Student: Which surface does the binder cover on this target, a DeoR/GlpR family DNA-binding transcription regulator from Varibaculum?

Target: MPVHSGGRRLQIEQTLAQFGQVSMRDLANRFEVSDETIRRDLDILAEQGKAKRVYGGAVTTREIAESQLAERMKINSEQKQQIAQRALSYIPEGAFTVFIDAGSSTAYFAKLLPDRADLLVVTNSAAIASAIGAATRNLKIHLIGGMLRESTLATVGALAVQSVRAIHPDLTILGTNGMDPLDGYTTADLEEAAVKRAMVQSSNRCLMLADSDKYGYTATVQFASPEEIEILISDKRLKEIAGKDLEKLAKKVFLA

Starting minibinder, 63 residues: SEEARKKILHYLRNIKRFAEVIERILEEGDGDDDESIYRIILLLMKIEHSARKIRQAIEEAAQ

This is the structural model for those sequences.
Amino acid sequence: MPVHSGGRRLQIEQTLAQFGQVSMRDLANRFEVSDETIRRDLDILAEQGKAKRVYGGAVTTREIAESQLAERMKINSEQKQQIAQRALSYIPEGAFTVFIDAGSSTAYFAKLLPDRADLLVVTNSAAIASAIGAATRNLKIHLIGGMLRESTLATVGALAVQSVRAIHPDLTILGTNGMDPLDGYTTADLEEAAVKRAMVQSSNRCLMLADSDKYGYTATVQFASPEEIEILISDKRLKEIAGKDLEKLAKKVFLA
Amino acid sequence: SEEARKKILHYLRNIKRFAEVIERILEEGDGDDDESIYRIILLLMKIEHSARKIRQAIEEAAQ
């Protein structure tokens, strides 16, 4: 079955994430395209930092399980928009401090924030801070400093963790790479996990934003248990794939 | 052990649900667009992941 080149490259990324390598011949056979078409796909992925070319194929870089933020913004865009819209209902009128984790789902949420002088956004995302700074005039932004991860544009490291621990927001909004009732909420990178863990520990109210594709997947490091998440907002497809385990994912689950 | 059995059943139930969703996508007749193909492949990868978790739980219980 032939696939669009964008969809084909996404499937190659996922194969790399799971198996660590791909063969050009195997991909050409699988997608029923020429070797030259696959070679171009792999070259594009390598230019994007999502793979490393080797003879006859490509191998994973450690950041392929976390594709570039810009590419993740294009996946499940309708679901992320609906999840973000629902998350706005947790931002009340009046003075309010919200911590926004780095991620594509949280970036969709941040773009919807009203331009209010009584709203303080604290974030470890350079991308979110930049987008809000460009789009608003009155909203206050505190960007957590640290070492910048290029794939996610998140600040990480001991200083970032220390800064997060000093801040006690009214609400913390998190993203995740994987969610499972047994394994909890997981992310691919140890340094990001440490910052996310600090966010959970510094806040009384944690809201998780995750499309249903994150369900049934366990990344490298757990940063939160289901019991630590007050509300999970996901898309309606989650009901089907989680079944009766849906309500084990958080204290409350909302399907947007 | 009882803990291992619970883990095995958990991941096995995931596999069954993911397989049912794949079947439904194919039965609805528009499973050849890029989004449907992406969803099927993602679900297959989740099935493979769940199977690895089952194998690991079995191996750990045998130690």
């Amino acid at each position: 079955m032939p696939v669009h080149s964008g969809g084909r490259r996404l499937q190659i990324e996922q194969t790399l994430a799971q198996f660590g390598q791909v063969s050009m011949r195997d991909l050409a056979n699988r997608f029923e395209v020429s070797d030259e078409t696959i070679r171009r796909d792999l070259d594009i992925l390598a230019e994007q930092g999502k793979a490393k070319r080797v003879y006859g194929g490509a191998v994973t870089t450690r950041e392929i399980a976390e594709s570039q933020l810009a590419e993740r913004m294009k996946i499940n865009s309708e679901q992320k928009q609906q999840i973000a819209q629902r998350a706005l209902s947790y931002i009340p009128e009046g003075a309010f401090t919200v911590f926004i984790d780095a991620g594509s789902s949280t970036a969709y949420f941040a773009k919807l924030l009203p331009d209010r002088a009584d709203l303080l956004v604290v974030t470890n995302s350079a991308a979110i801070a930049s987008a809000i700074g460009a789009a608003t005039r009155n909203l206050k932004i505190h960007l957590i400093g640290g070492m910048l991860r290029e794939s996610t544009l998140a600040t990480v490291g001991a200083l970032a963790v220390q800064s997060v621990r000093a801040i006690h927001p009214d609400l913390t909004i998190l993203g995740t790479n994987g969610m499972d009732p047994l394994d909890g909420y997981t992310t691919a990178d140890l340094e990001e996990a440490a910052v996310k863990r600090a966010m959970v520990q510094s806040s009384n109210r944690c809201l998780m934003l995750a499309d249903s594709d994150k369900y049934g997947y366990t990344a490298t490091v757990q940063f939160a248990s289901p019991e630590e998440i007050e509300i999970l907002i996901s898309d309606k497809r989650l009901k089907e794939i989680a079944g009766k385990d849906l309500e084990k994912l958080a204290k409350k689950v909302f399907l947007a | 052990s009882e803990e291992a059995r619970k883990k095995i059943l958990h991941y096995l139930r995931n596999i069954k649900r993911f397989a049912e969703v794949i079947e439904r996508i194919l039965e609805e007749g528009d499973g050849d667009d890029d989004e449907s193909i992406y969803r099927i492949i993602l679900l297959l990868m989740k099935i493979e992941h769940s199977a690895r978790k089952i194998r690991q739980a079995i191996e750990e219980a045998a130690q």

Tutor: Its two helices lie across the target's loops at Asp180 to Asp183 and Tyr215 to Thr218, and the helical stretch around Ile241. Every structure here is computed, and every verdict on binding is a prediction drawn from a modelled interface.

Student: The starting design is our baseline. Binder Leu42 rests against target Asp213, while Met45 has no steady partner. How does replacing both with Phe look for binding?

Tutor: Unremarkable, with predicted binding about unchanged. Both rings reach target Phe19, but binder Val21 and Arg24 lose some packing, perhaps cancelling the gain. Neither replacement is kept.

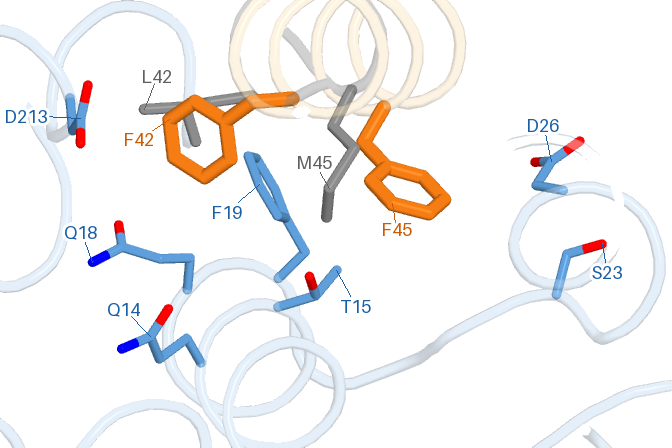
Leu42 and Met45 to Phe near target Gln18, Phe19 and Asp213, with old side chains gray, new ones orange and target residues blue. Dashes in these pictures mark polar contacts in a single prediction; the text goes by what most predictions agree on, which may be fewer bonds.

Student: Binder Lys46 hydrogen-bonds to the backbone of target Asp213 and Tyr215; Lys53 grazes Asp183 and Thr218. Does Lys46 to Leu with Lys53 to Ser retain, exceed or fall short of baseline binding?

Tutor: It is predicted to fall far short, with no reliable placement on the target. Leucine's side chain cannot donate hydrogen bonds, a plausible cause, though Ser53 may contribute.

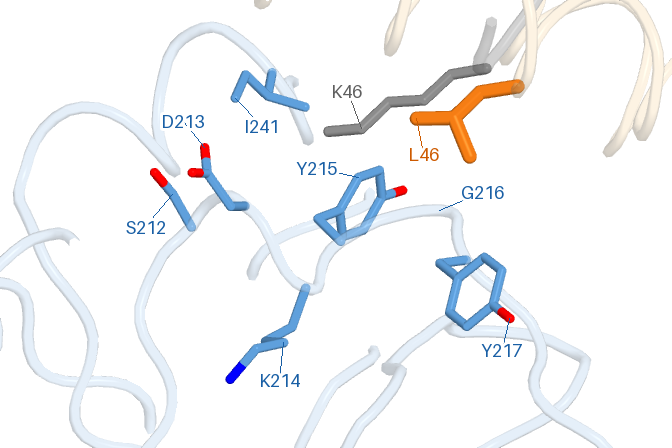
Lys46 to Leu beside target Asp213 and Tyr215.

Student: Is it true that Lys46 to Arg, with Tyr38 to His, would leave binding unaffected? Tyr38 only brushes target Ile75 and Asp213.

Tutor: No, predicted binding rises. The binder shifts, and Arg46 keeps the backbone bonds while packing against target Gly216 and Tyr217; His38 has no steady contact. Arginine's broad, flat tip probably suits this loop, although the replacements aren't tested separately. This becomes the baseline.

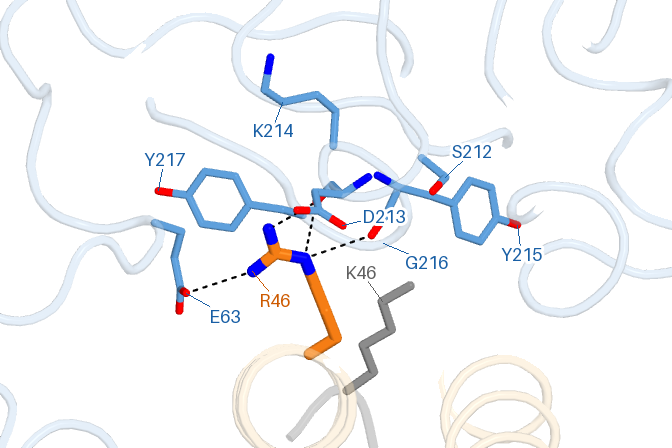
Lys46 to Arg along target Asp213 to Tyr217.

Student: Binder His49 lies against target Tyr217 and Thr218, bonding to the latter's backbone. Tighter or looser after His49 to Asn, with His38 back to Tyr?

Tutor: Looser, in the model. Asn49 merely skims the loop, and Tyr38 grazes target Gln21. Losing the ring's packing and bond may explain it. The baseline stays.

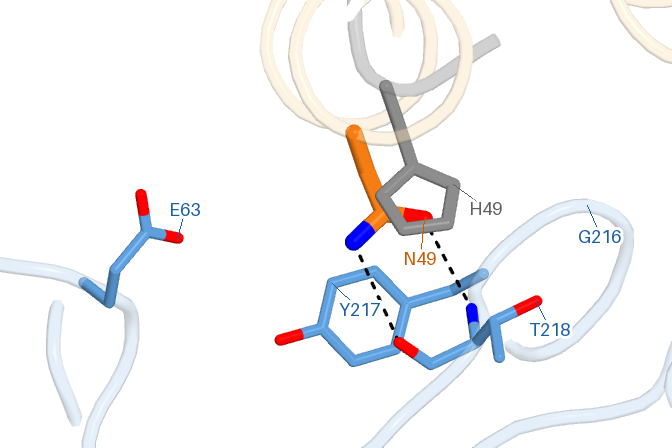
His49 to Asn beside target Gly216, Tyr217 and Thr218.

Student: Binder His10 bonds to target Asp180 and packs along Asp180 to Leu182; Phe18 sits against Tyr215 and Ile241. How do His10 to Phe and Phe18 to Thr look?

Tutor: Very poor: predicted binding deteriorates sharply, and no convincing arrangement emerges. Phenylalanine cannot make histidine's hydrogen bond, and threonine offers much less hydrophobic surface than a ring. Either loss could be responsible.

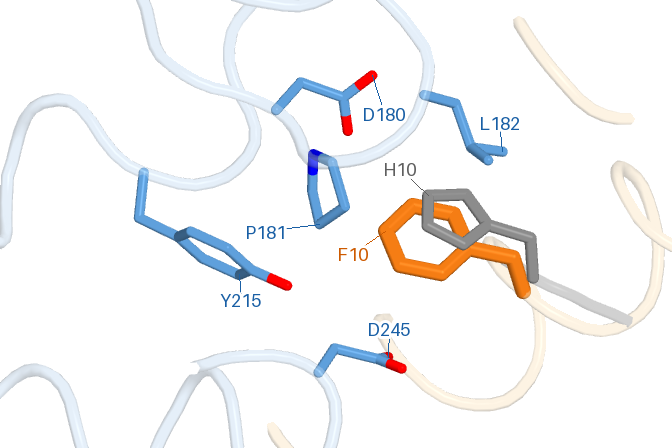
His10 to Phe near target Asp180, Pro181 and Leu182.

Student: Binder Tyr11 contacts target Leu182 and bonds to Asp183. Arg17 packs against Ala242, bonds to its backbone and pairs with Asp245. Where do Tyr11 to His and Arg17 to Gln stand against the baseline?

Tutor: They fall short in predicted binding. The binder moves, His11 hardly reaches Asp183, and Gln17 keeps only the backbone bond. Neutral glutamine cannot form the salt bridge, which is probably part of the cost.

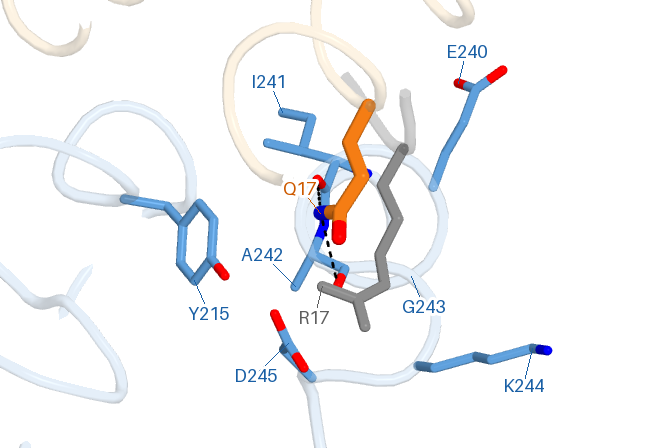
Arg17 to Gln near target Ala242 and Asp245.

Student: Binder Arg39 leans on target Arg237 despite their like charges, and Leu43 brushes Ile241. Would Arg39 to Asn with Leu43 to Ile leave binding unaffected?

Tutor: No, it is expected to drop steeply. Asn39 has no steady partner, while Ile43 still grazes Ile241. The binder shifts, and Arg46 trades Tyr217 packing for a salt bridge with Asp213. Arg39's packing may outweigh its repulsion, or branched isoleucine may disturb the helix.

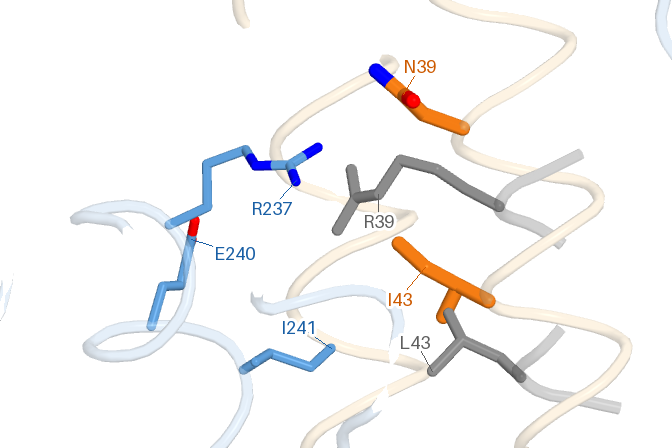
Arg39 to Asn and Leu43 to Ile near target Arg237 and Ile241.

Student: Binder Asp32, in the connecting loop, and Glu35, on the second helix, lack steady contacts. Tighter or looser after Asp32 to Glu and Glu35 to Asp?

Tutor: Neither, really, by prediction. Asp35 gains a salt bridge with target Arg237, but exposed charge pairs often add little because water competes for them. The baseline stands.

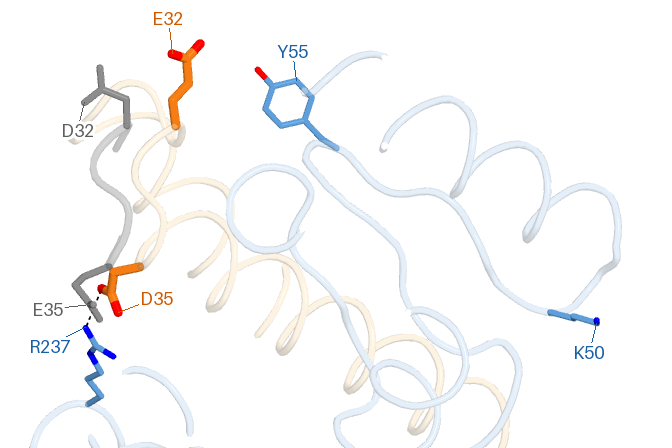
Asp32 to Glu and Glu35 to Asp, with target Arg237.

Student: How does His10 to Arg look, together with Asp34 to Tyr? His10 is the partner of target Asp180, while Asp34 has none.

Tutor: Poor; modelled binding deteriorates greatly. Arg10 still touches target Pro181 and Leu182, but leaves Asp180 and pairs with Asp245. Tyr34 finds no steady contact. Both designs replacing His10 suggest that its compact, polar ring fits especially well, though neither isolates it.

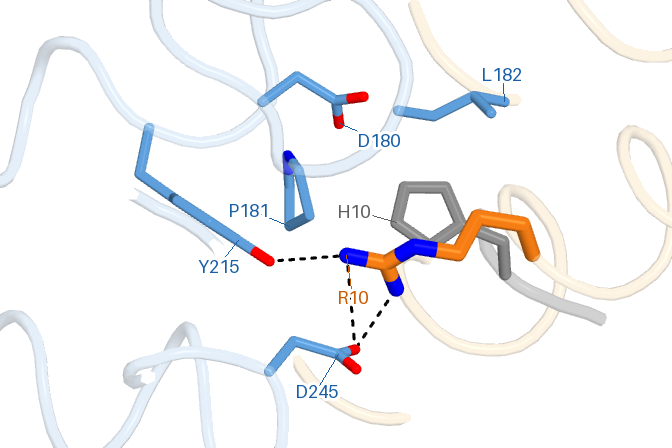
His10 to Arg near target Asp180, Leu182 and Asp245.

Student: Take Tyr11, against target Leu182 and Asp183, to Trp, and the unengaged Glu35 to Val. Does this design retain, exceed or fall short of baseline binding?

Tutor: It roughly retains it, as predicted, and isn't adopted. The binder shifts and Trp11 settles against target Asp180. A large ring may compensate for the lost contacts in a way smaller histidine cannot.

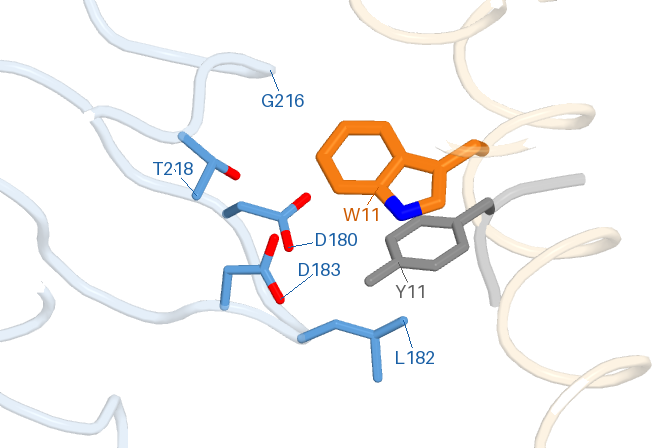
Tyr11 to Trp near target Asp180, Leu182 and Asp183.

Student: Binder Lys7 packs against target Leu182, and Arg46 holds the Asp213 to Tyr217 stretch. Is it true that Lys7 to Leu with Arg46 to Lys would leave binding unaffected?

Tutor: No, computed binding drops heavily. The binder moves, Leu7 scarcely reaches Leu182, and His10 loses its packing on Asp180. Lys46 keeps the backbone bonds but gives up Gly216 and Tyr217, again suggesting that arginine offers more than charge.

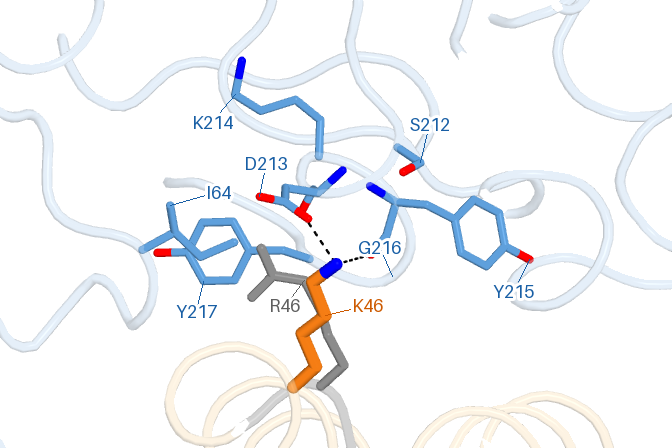
Arg46 to Lys along target Asp213 to Tyr217.

Student: Binder Asn14 bonds to target Asp180, and His49 holds Tyr217 and Thr218. Tighter or looser after Asn14 to Val and His49 to Gln?

Tutor: Much looser, the prediction says, with no trustworthy bound position. Valine cannot bond to the aspartate and glutamine lacks a ring, so both helices may lose their grip.

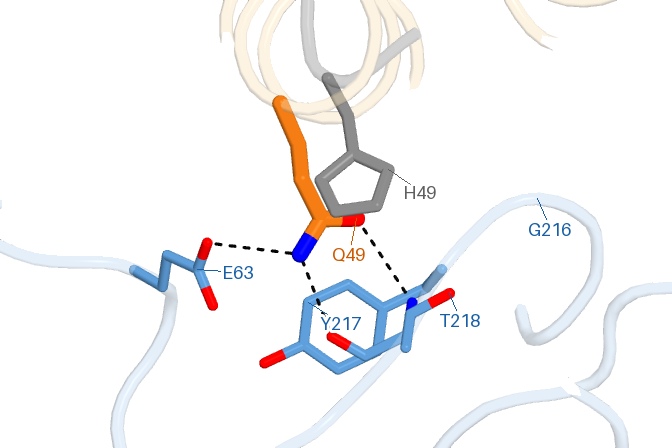
His49 to Gln beside target Tyr217 and Thr218.

Student: How does His49 to Asn look when paired with Asp32 to Asn, away from the interface?

Tutor: Poor; predicted binding deteriorates. Asn49 bonds to the backbone of target Gly216 but abandons Tyr217 and Thr218, and Asn32 stays unengaged. Both Asn49 designs decline with different companion replacements, which points toward the missing histidine.

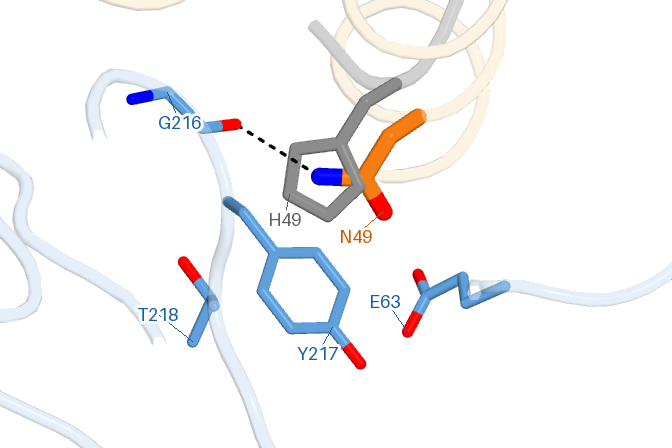
His49 to Asn near target Gly216, Tyr217 and Thr218.

Student: Consider Asn14 to Tyr and Arg39 to Asp, at the positions facing target Asp180 and Arg237 respectively. Is baseline binding retained or exceeded, or does this fall short?

Tutor: It falls far short in the prediction, without a dependable docking position. Tyrosine may be too bulky for asparagine's place. Aspartate might attract Arg237, yet is much shorter than arginine. Their effects can't be separated.

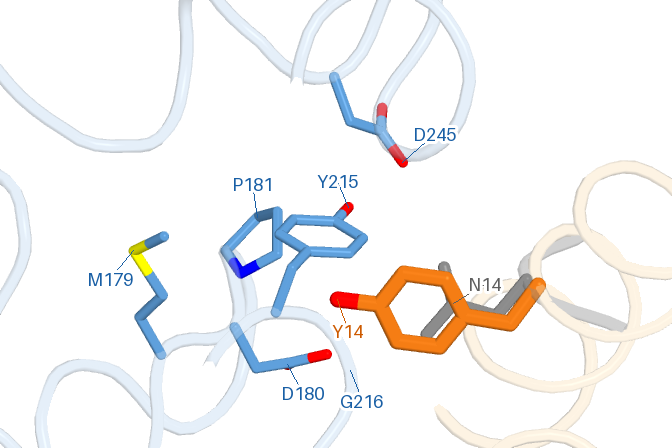
Asn14 to Tyr, laid onto the earlier design's pose, near target Asp180 and Tyr215.

Student: Binder Val21 rests on target Glu240, and Arg46 bonds to the backbone of Asp213 and Tyr215. Would replacing both with Ala leave binding unaffected?

Tutor: No, predicted binding plunges, and the complex becomes uncertain. Alanine reduces packing and, like leucine, offers no side-chain hydrogen bonds at position 46, a likely shared weakness.

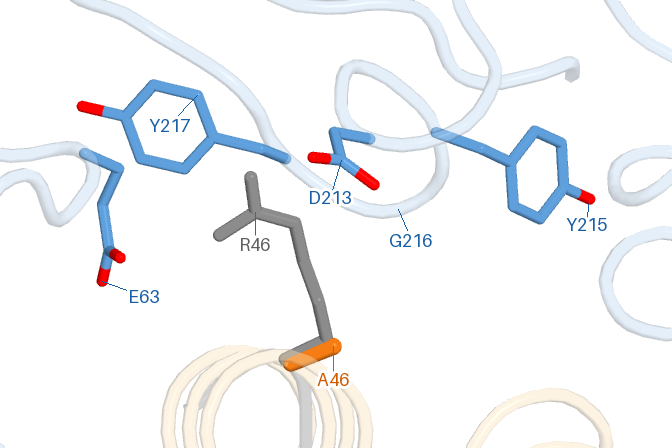
Arg46 to Ala, laid onto the earlier design's pose, near target Asp213, Tyr215 and Tyr217.

Student: Binder Met45 just brushes target Thr60, and Ser50 grazes Gly216. Tighter or looser after Met45 to Lys and Ser50 to Asn?

Tutor: Tighter, by prediction, so both are kept. Asn50 bonds to the Gly216 backbone, plausibly because it reaches farther than serine. Lys45 only skims target Glu63, while binder Tyr11 and Arg17 gain packing. The credit could be shared.

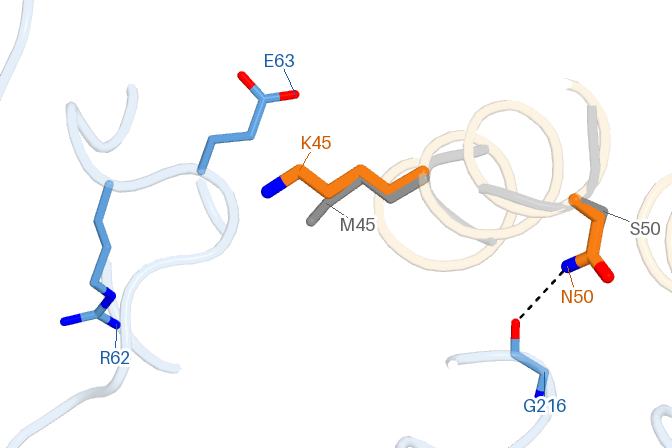
Met45 to Lys and Ser50 to Asn near target Glu63 and Gly216, with the old binder laid onto the new pose.

Student: Which design is best overall?

Tutor: That one, carrying His38, Lys45, Arg46 and Asn50. Its modelled interface is confident, and its predicted binding is far better than the starting design's.

Final sequence: SEEARKKILHYLRNIKRFAEVIERILEEGDGDDDESIHRIILLLKRIEHNARKIRQAIEEAAQ

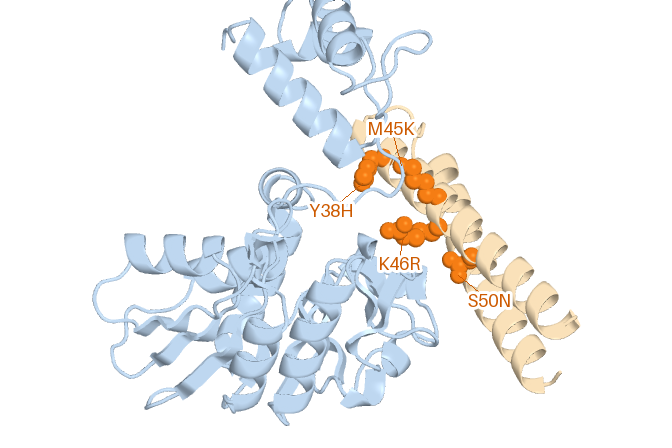
The final complex, with the target pale blue, the binder pale orange and side chains that differ from the start as orange spheres.

Student: So what does this target want from a binder?

Tutor: The predictions favor hydrogen bonds to its loop backbone, supported by packing: binder Arg46, His49 and Asn50 along target Asp213 to Thr218. On the first helix, they favor compact polar His10 and Asn14 at target Asp180, a large aromatic at position 11, positive Arg17 by Asp245, and hydrophobic Phe18 against Tyr215 and Ile241.

They disfavor nonpolar residues at binder position 46, amides at 49, short side chains at 39, and trading the Asp180 bonds for bulk. Extra contacts from positions 35 and 42 bring no clear predicted gain. Since the replacements come in pairs, each single-position preference remains an inference.